The starting design is a helical minibinder of 84 residues, set against the bacterial sulfur carrier protein ThiS.

Target sequence: MVKIKLNGEKMTLIENISLYDLVRSNFSLKTSFAVALNGEFVSKSRHRSIIINSDDNIEVVSAHPGG

Starting design: EEEELEPLTEEEAERLVREARREILEIARRYGVDIRNPEDRVEFGIWMARRFQRRLRREGRAVSPRVFELLIRLVAELLAEEAQ

The two are predicted to dock like this:
């Protein structure tokens, strides 16, 4: 089990979850969005190759921030 | 009750991005943004708009959804111009 923050909210995940899977399972993404991992911008082409680790801080920002 | 922040105007947003050109390009380079890819430009634009929004809120300025979208577009267009 790994413990992370997603948009400031603490959560617990099983191991070996990719950034791609984390984002898709937690957001209904109908518009463009950006992801930052530990304060660093991560383009979508890298999301599938990044495995989430304990203490990771993930931020997802949509083009329409009201929601 | 909380004090209402003063909204950023579209003209101020345009000036902000124009004046921050070097900063924007440096950050894009640092994070390996592929500025030749239209999707990467928009994604980075969203991230940068969020960074600007945070900075502006500390300065007492609100960023409406409309101006937030304008900031995204301005940053993406700046990167597109640089990619030529």
């Amino acid at each position: 089990m790994v413990k992370i923050k997603l948009n400031g909210e603490k959560m617990t995940l099983i191991e070996n979850i990719s950034l791609y899977d984390l984002v898709r399972s937690n957001f209904s993404l109908k518009t463009s969005f950006a992801v930052a991992l530990n304060g660093e911008f991560v383009s979508k082409s890298r999301h599938r190759s990044i495995i989430i680790n304990s203490d990771d801080n993930i931020e997802v920002v949509s083009a329409h921030p009201g929601g | 009750e909380e004090e209402e922040l003063e909204p950023l105007t579209e003209e101020e947003a345009e000036r902000l991005v124009r004046e921050a050109r070097r900063e924007i390009l440096e950050i894009a380079r640092r994070y390996g943004v592929d500025i030749r890819n239209p999707e990467d430009r928009v994604e980075f634009g969203i991230w940068m708009a969020r960074r600007f929004q945070r900075r502006l809120r500390r300065e007492g300025r609100a960023v409406s959804p409309r101006v937030f979208e304008l900031l995204i577009r301005l940053v993406a267009e700046l990167l597109a111009e640089e990619a030529q």

The binder's second helix supplies most of the interface. Its Ile46 rests against target Ser32, Phe33, Ala34, Val61 and Ala63, while Trp47 covers target Ala36 and joins binder Tyr31, Val33, Glu43 and Phe44 around target Phe41. Salt bridges link binder Glu43 to target Lys44, and binder Arg50 and Arg54 to target Glu59. From the third helix, Phe68, Glu69 and Ile72 meet the target's Ala63–Pro65 loop.

All structures and binding outcomes here are computed predictions, and none comes from an assay. Each round mutates the baseline, the best binder so far, which changes only when a variant beats it.

Is Asp40→Glu/Glu43→Tyr/Arg54→Gln tolerated without loss of predicted affinity? No, predicted affinity falls sharply. Tyr43 still packs against target Phe41 and Lys44 but trades its salt bridge for a hydrogen bond. Gln54 gives up the bridge to target Glu59, and position 40 remains peripheral. Lost charge pairing or extra bulk may contribute.

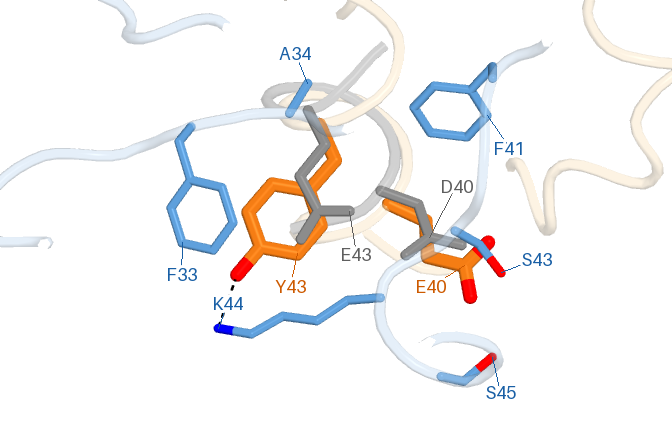
Glu43→Tyr/Asp40→Glu near target Phe41, Ser43 and Lys44, with old side chains gray, new ones orange and target residues blue. These views use one predicted model apiece and draw its polar contacts as dashes; the text follows the consensus of the predictions, so the two can differ.

Does Ile46→Met make the modelled binder stick better? No, predicted binding is much worse, and no reliable pose emerges. The compact, branched isoleucine probably fits the patch around target Ala34 and Val61 in a way that a longer side chain cannot.

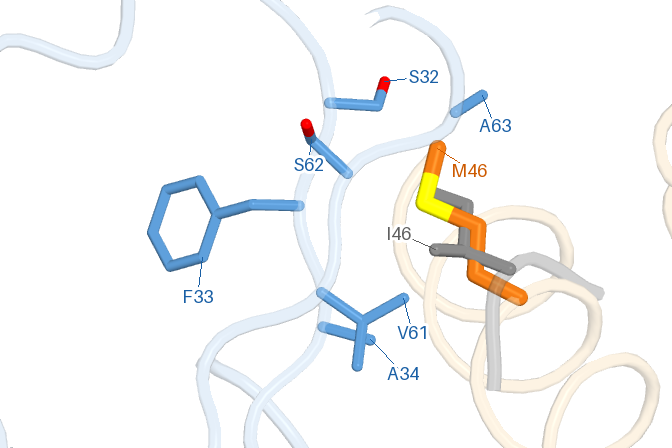
Ile46→Met beside target Phe33, Ala34, Val61 and Ala63.

Does the Arg30→Lys variant outperform the baseline? No, they are predicted to perform alike. The positive charge is preserved, and neither side chain makes lasting contact with ThiS.

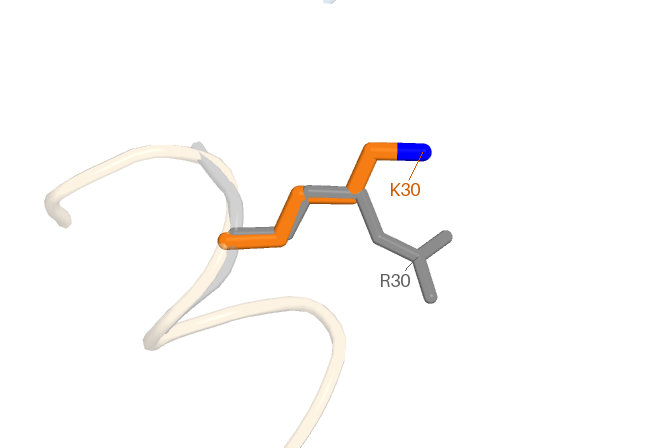
Arg30→Lys, with no target residue near enough to draw.

True or false: Asn37→Asp/Trp47→Tyr/Glu69→Arg weakens predicted binding. False, predicted binding strengthens, and all three mutations enter the baseline. Tyr47 keeps the packing on target Ala36 and Phe41 and adds a hydrogen bond to the target's Gly39 backbone. Arg69 only grazes target Ala63 and His64, losing glutamate's hydrogen bond to the latter, and position 37 stays off the interface. No mutation can be credited individually.

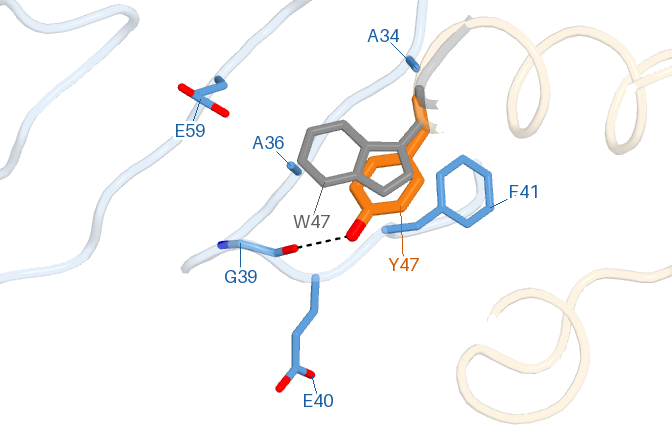
Trp47→Tyr beside target Ala36, Gly39 and Phe41.

Is Arg69→Ile tolerated? No, a great deal of predicted affinity is lost. Both side chains merely brush target Ala63 and His64, so the contacts do not explain the drop.

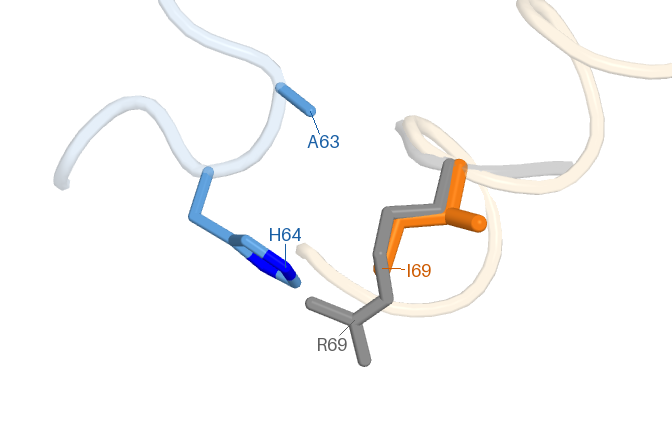
Arg69→Ile near target Ala63 and His64.

Would Glu39→Gln/Phe44→Gly/Phe68→Leu help the binder hold on? No, computed binding is far worse, with no dependable pose. In the baseline, Glu39 pairs with target Lys44, Phe44 lies against target Phe41, and Phe68 against target Pro65. The variant removes that charge and both rings, and glycine may also destabilize the helix.

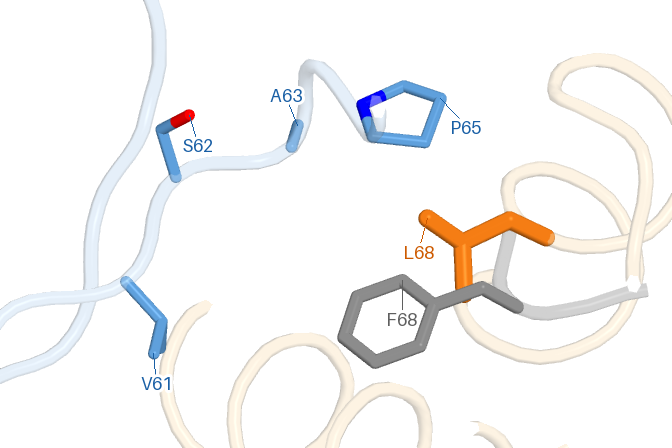
Phe68→Leu near target Val61, Ala63 and Pro65.

Does Asp40→Ala/Glu43→Asp/Tyr47→Phe outperform the baseline? No, the predictions are about level. Asp43 retains the salt bridge to target Lys44, and Ala40 gives up only a glancing contact. Phe47 still covers target Ala36 and Phe41 without the hydrogen bond to target Gly39, suggesting that the ring matters more than the hydroxyl.

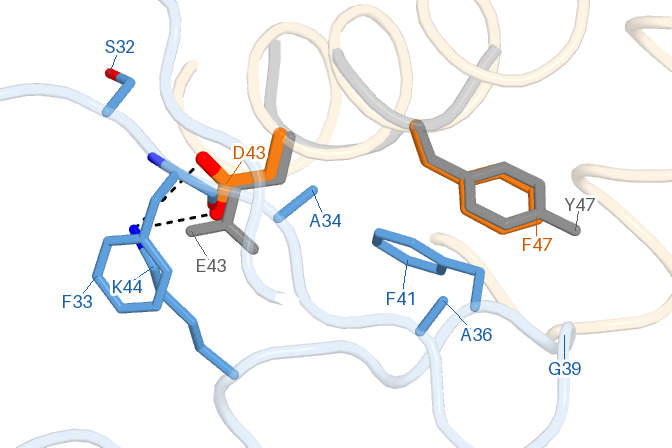
Glu43→Asp/Tyr47→Phe near target Ala36, Gly39, Phe41 and Lys44.

True or false: Glu82→Ala makes a weaker binder in the model. False; predicted binding hardly shifts. This position, near the end of the third helix, has no steady contact with ThiS before or after.

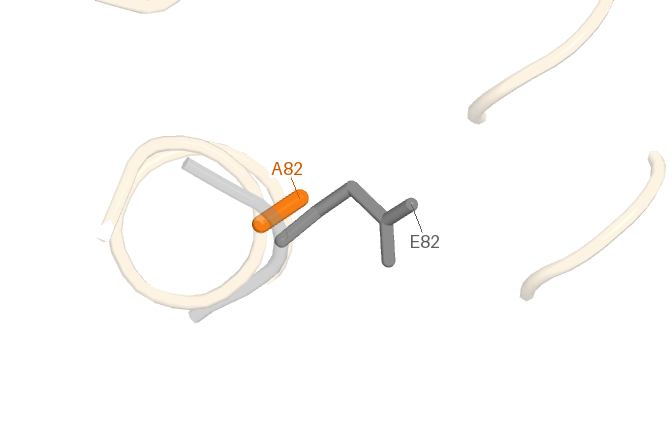
Glu82→Ala, with no target residue within drawing range.

Can the binder take Tyr31→Asn without losing predicted affinity? Yes, predicted affinity even improves, and Asn31 is carried forward. Tyrosine lies against target Glu40 and Phe41, whereas asparagine packs only on Phe41. A smaller side chain may sit more comfortably here, though the contacts alone do not explain the gain.

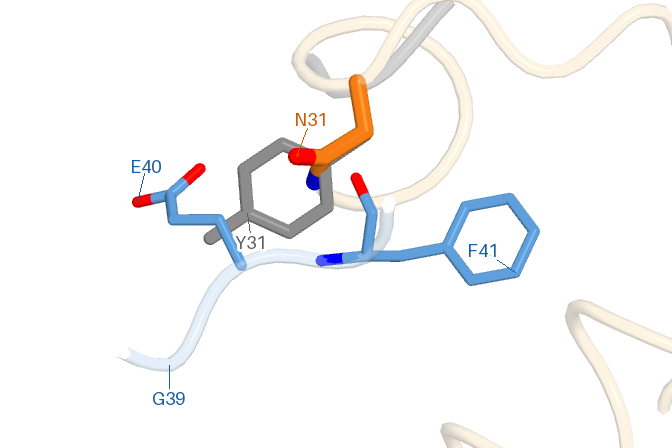
Tyr31→Asn beside target Gly39, Glu40 and Phe41.

Does Arg30→Phe/Glu43→Asn/Arg50→Gln tighten modelled binding? No, it is predicted to stay roughly where it was. Position 30 only skims target Glu40. The salt bridges from positions 43 and 50 disappear, but Asn43 hydrogen-bonds to the target's Phe33 backbone and Gln50 still rests on target Val61. Binder Asp40 also gains a hydrogen bond to target Ser43, so new contacts may offset the lost ones.

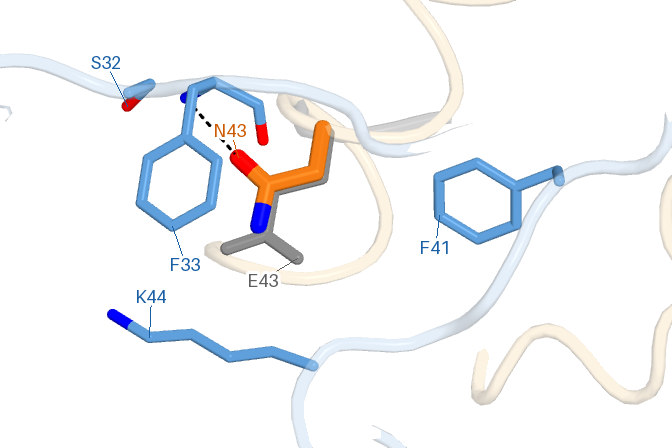
Glu43→Asn near target Phe33, Phe41 and Lys44.

Does the Tyr47→Trp variant beat the baseline? No, their computed binding is similar. The larger ring reaches target Glu59 and Val61, but the hydrogen bond to target Gly39 goes, as does binder Arg50's bridge to target Glu59. This reversal suggests that Tyr47 alone does not account for the gain when it was introduced.

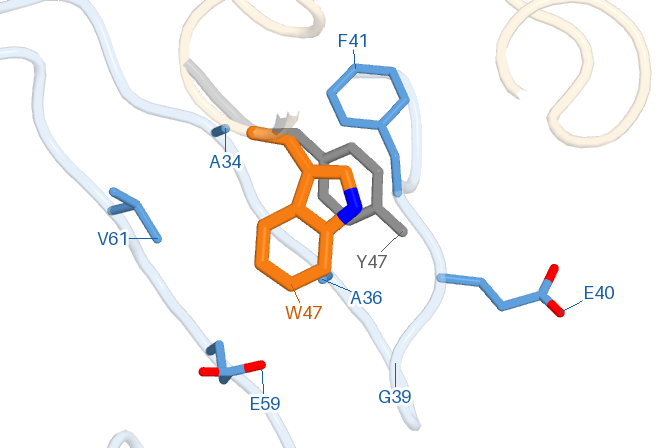
Tyr47→Trp among target Ala36, Gly39, Phe41, Glu59 and Val61.

True or false: Phe68→Ile lowers predicted affinity. True, the modelled binder becomes weaker. Phenylalanine packs against target Pro65, while isoleucine just grazes target Ala63. The binder's own Pro65 now meets the target proline, and binder Arg50 loses its salt bridge. Aromatic rings pack well against proline, which may explain the preference.

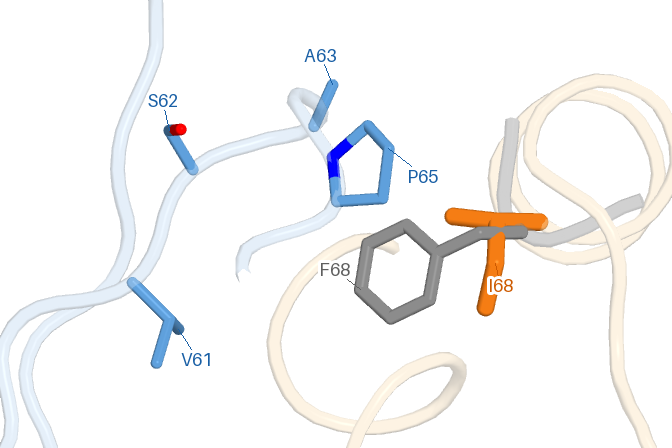
Phe68→Ile near target Ala63 and Pro65.

Is Glu39→Phe/Val42→Ala/Arg50→Glu tolerated? No, predicted affinity declines. Phe39 abandons the bridge to target Lys44, and Ala42 loses a faint touch on target Ser32. Glu50 still packs on target Val61 but puts a negative charge near its former partner, target Glu59, so repulsion may contribute.

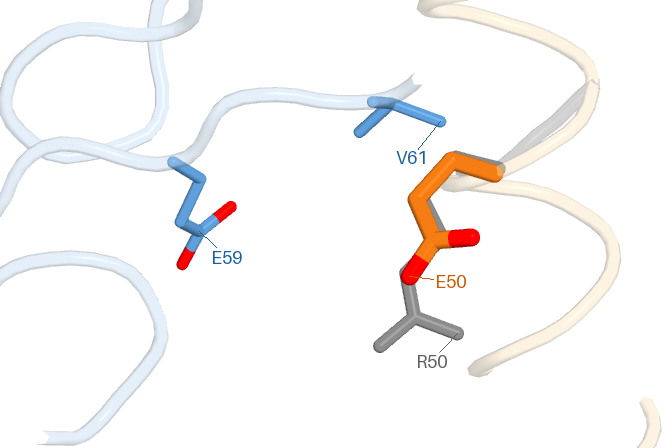
Arg50→Glu beside target Glu59 and Val61.

Does Glu1→Asn/Asn31→Val/Glu43→Asp make the binder stick better? Yes, predicted binding improves, and this variant becomes the baseline. Val31 offers target Phe41 a small nonpolar partner, Asp43 keeps the bridge to target Lys44 with a shorter side chain, and position 1 makes no lasting contact. The contacts change too little to assign the gain to any one mutation.

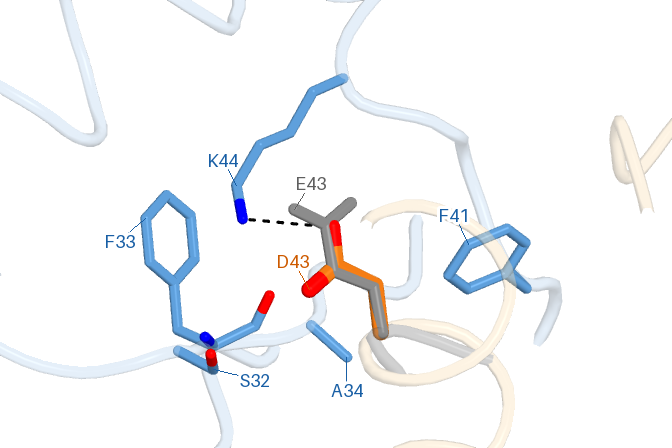
Glu43→Asp near target Phe33, Phe41 and Lys44.

Does Arg30→Val/Phe44→Ala/Ile72→His outperform the baseline? No, it is predicted to underperform by a wide margin. Ala44 scarcely reaches target Phe41, and Val30 has no steady contact. His72 keeps the packing on target Ala63 and adds a hydrogen bond to its backbone. Losing the Phe44 ring is a plausible cause, though a polar residue at 72 could also hurt.

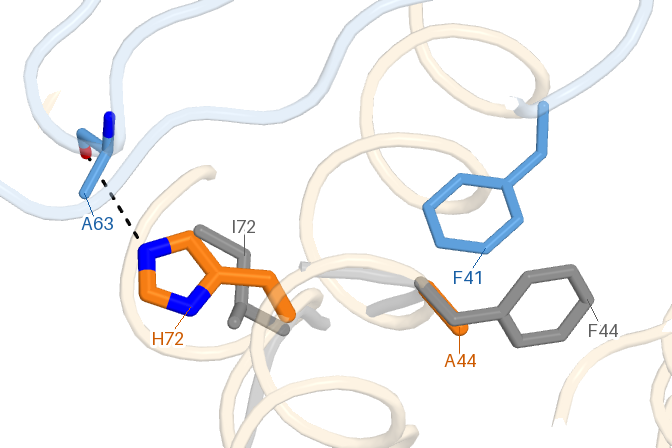
Ile72→His/Phe44→Ala beside target Ala63 and Phe41.

True or false: Glu39→Arg/Ile46→Tyr/Arg50→Asn weakens modelled binding. True, the predicted loss is large, and no trustworthy pose remains. Arginine replaces the acidic partner of target Lys44 with a like charge, and asparagine cannot form a salt bridge with target Glu59. Tyrosine is probably too bulky for the patch that Ile46 fills.

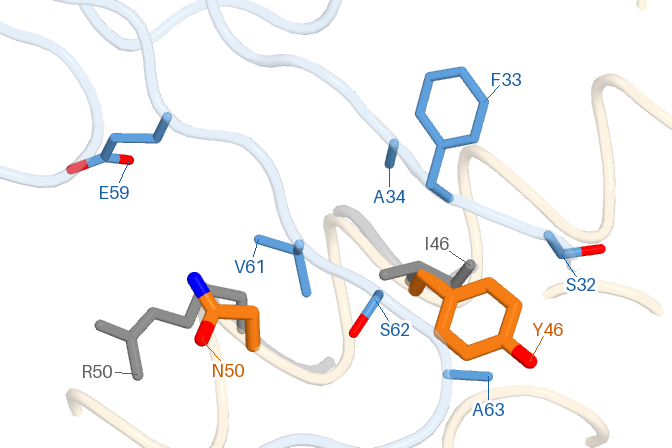
Ile46→Tyr/Arg50→Asn near target Ala34, Glu59, Val61 and Ala63.

Does predicted affinity survive Asp43→Thr/Phe44→Met/Phe68→Leu? No, it drops steeply in the model. Thr43 gives up the bridge to target Lys44, and Leu68 slips off target Pro65, although Met44 still meets target Phe41. Binder Ile46 also loses target Ala63, and binder Arg50 trades its salt bridge for a backbone hydrogen bond, suggesting a shift across the interface.

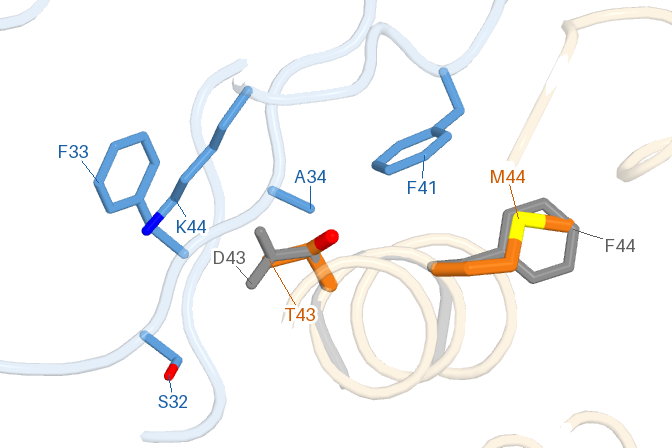
Asp43→Thr/Phe44→Met near target Phe33, Phe41 and Lys44.

Would Glu39→Gln/Ile46→Phe/Arg50→His improve the hold on ThiS? No, predicted binding is much poorer, and the binder finds no convincing pose. The baseline's charged partners for target Lys44 and Glu59 are both replaced. A ring at 46 again may crowd the surface around target Ala34 and Val61.

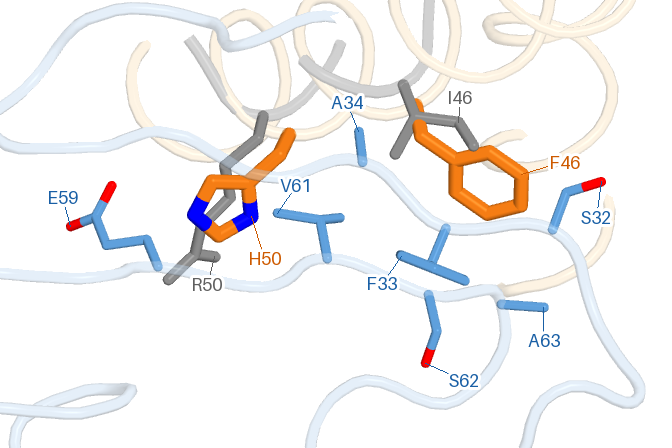
Ile46→Phe/Arg50→His near target Ala34, Glu59, Val61 and Ala63.

Does Asp43→Leu/Phe68→Asn/Arg69→Gly outperform the baseline? No, its computed binding falls far short. Leu43 packs more widely, reaching target Ser32 and Phe33, but cannot pair with the charge of target Lys44. Asn68 keeps contact with target Pro65 and hydrogen-bonds to the target's Ala63 backbone, while Gly69 loses touch. The new contacts apparently cannot make up for the changes in side-chain chemistry.

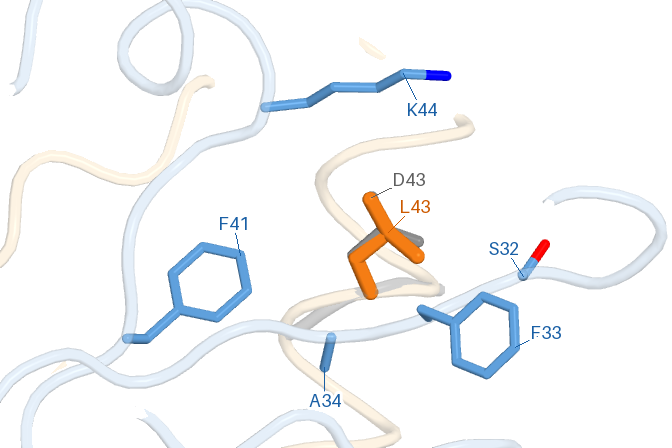
Asp43→Leu near target Ser32, Phe33, Phe41 and Lys44.

The best design overall carries Glu1→Asn/Tyr31→Val/Asn37→Asp/Glu43→Asp/Trp47→Tyr/Glu69→Arg. It has a confidently modelled interface and is predicted to bind far better than the start.

Final design: NEEELEPLTEEEAERLVREARREILEIARRVGVDIRDPEDRVDFGIYMARRFQRRLRREGRAVSPRVFRLLIRLVAELLAEEAQ

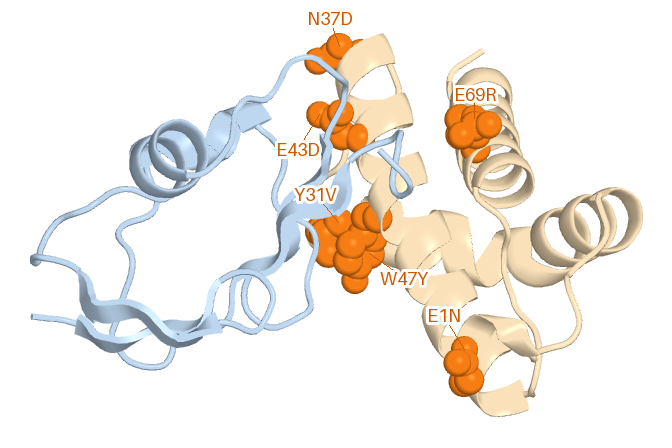
The whole final complex, with the target pale blue, the binder pale orange and side chains that differ from the start as orange spheres.

For ThiS, the predictions favor a closely fitted nonpolar center. Isoleucine at binder position 46 suits the patch around target Ala34 and Val61, and every replacement tried leaves the pose uncertain. Target Phe41 is best surrounded by an aromatic residue at 47, where Tyr, Phe and Trp all serve, and a small one at 31, such as Val or Asn. Phe44 is worth keeping there too, although it is only ever changed alongside other residues. At the target's Ala63–Pro65 loop, the favored design has Phe68 and Ile72, and Arg69 fares far better than isoleucine despite its slight contact.

Around that center, the predictions favor acidic binder residues at 39 and 43 facing target Lys44, and arginines at 50 and 54 facing target Glu59. Not every bridge is essential, since Asn43 and Gln50 are tolerated together. The changes to avoid are longer or bulkier residues at 46 and loss of the ring at 68. On the less direct evidence of combined mutations, the predictions also disfavor replacing Glu39 or Phe44, a large or nonpolar residue at 43, and an acid at 50.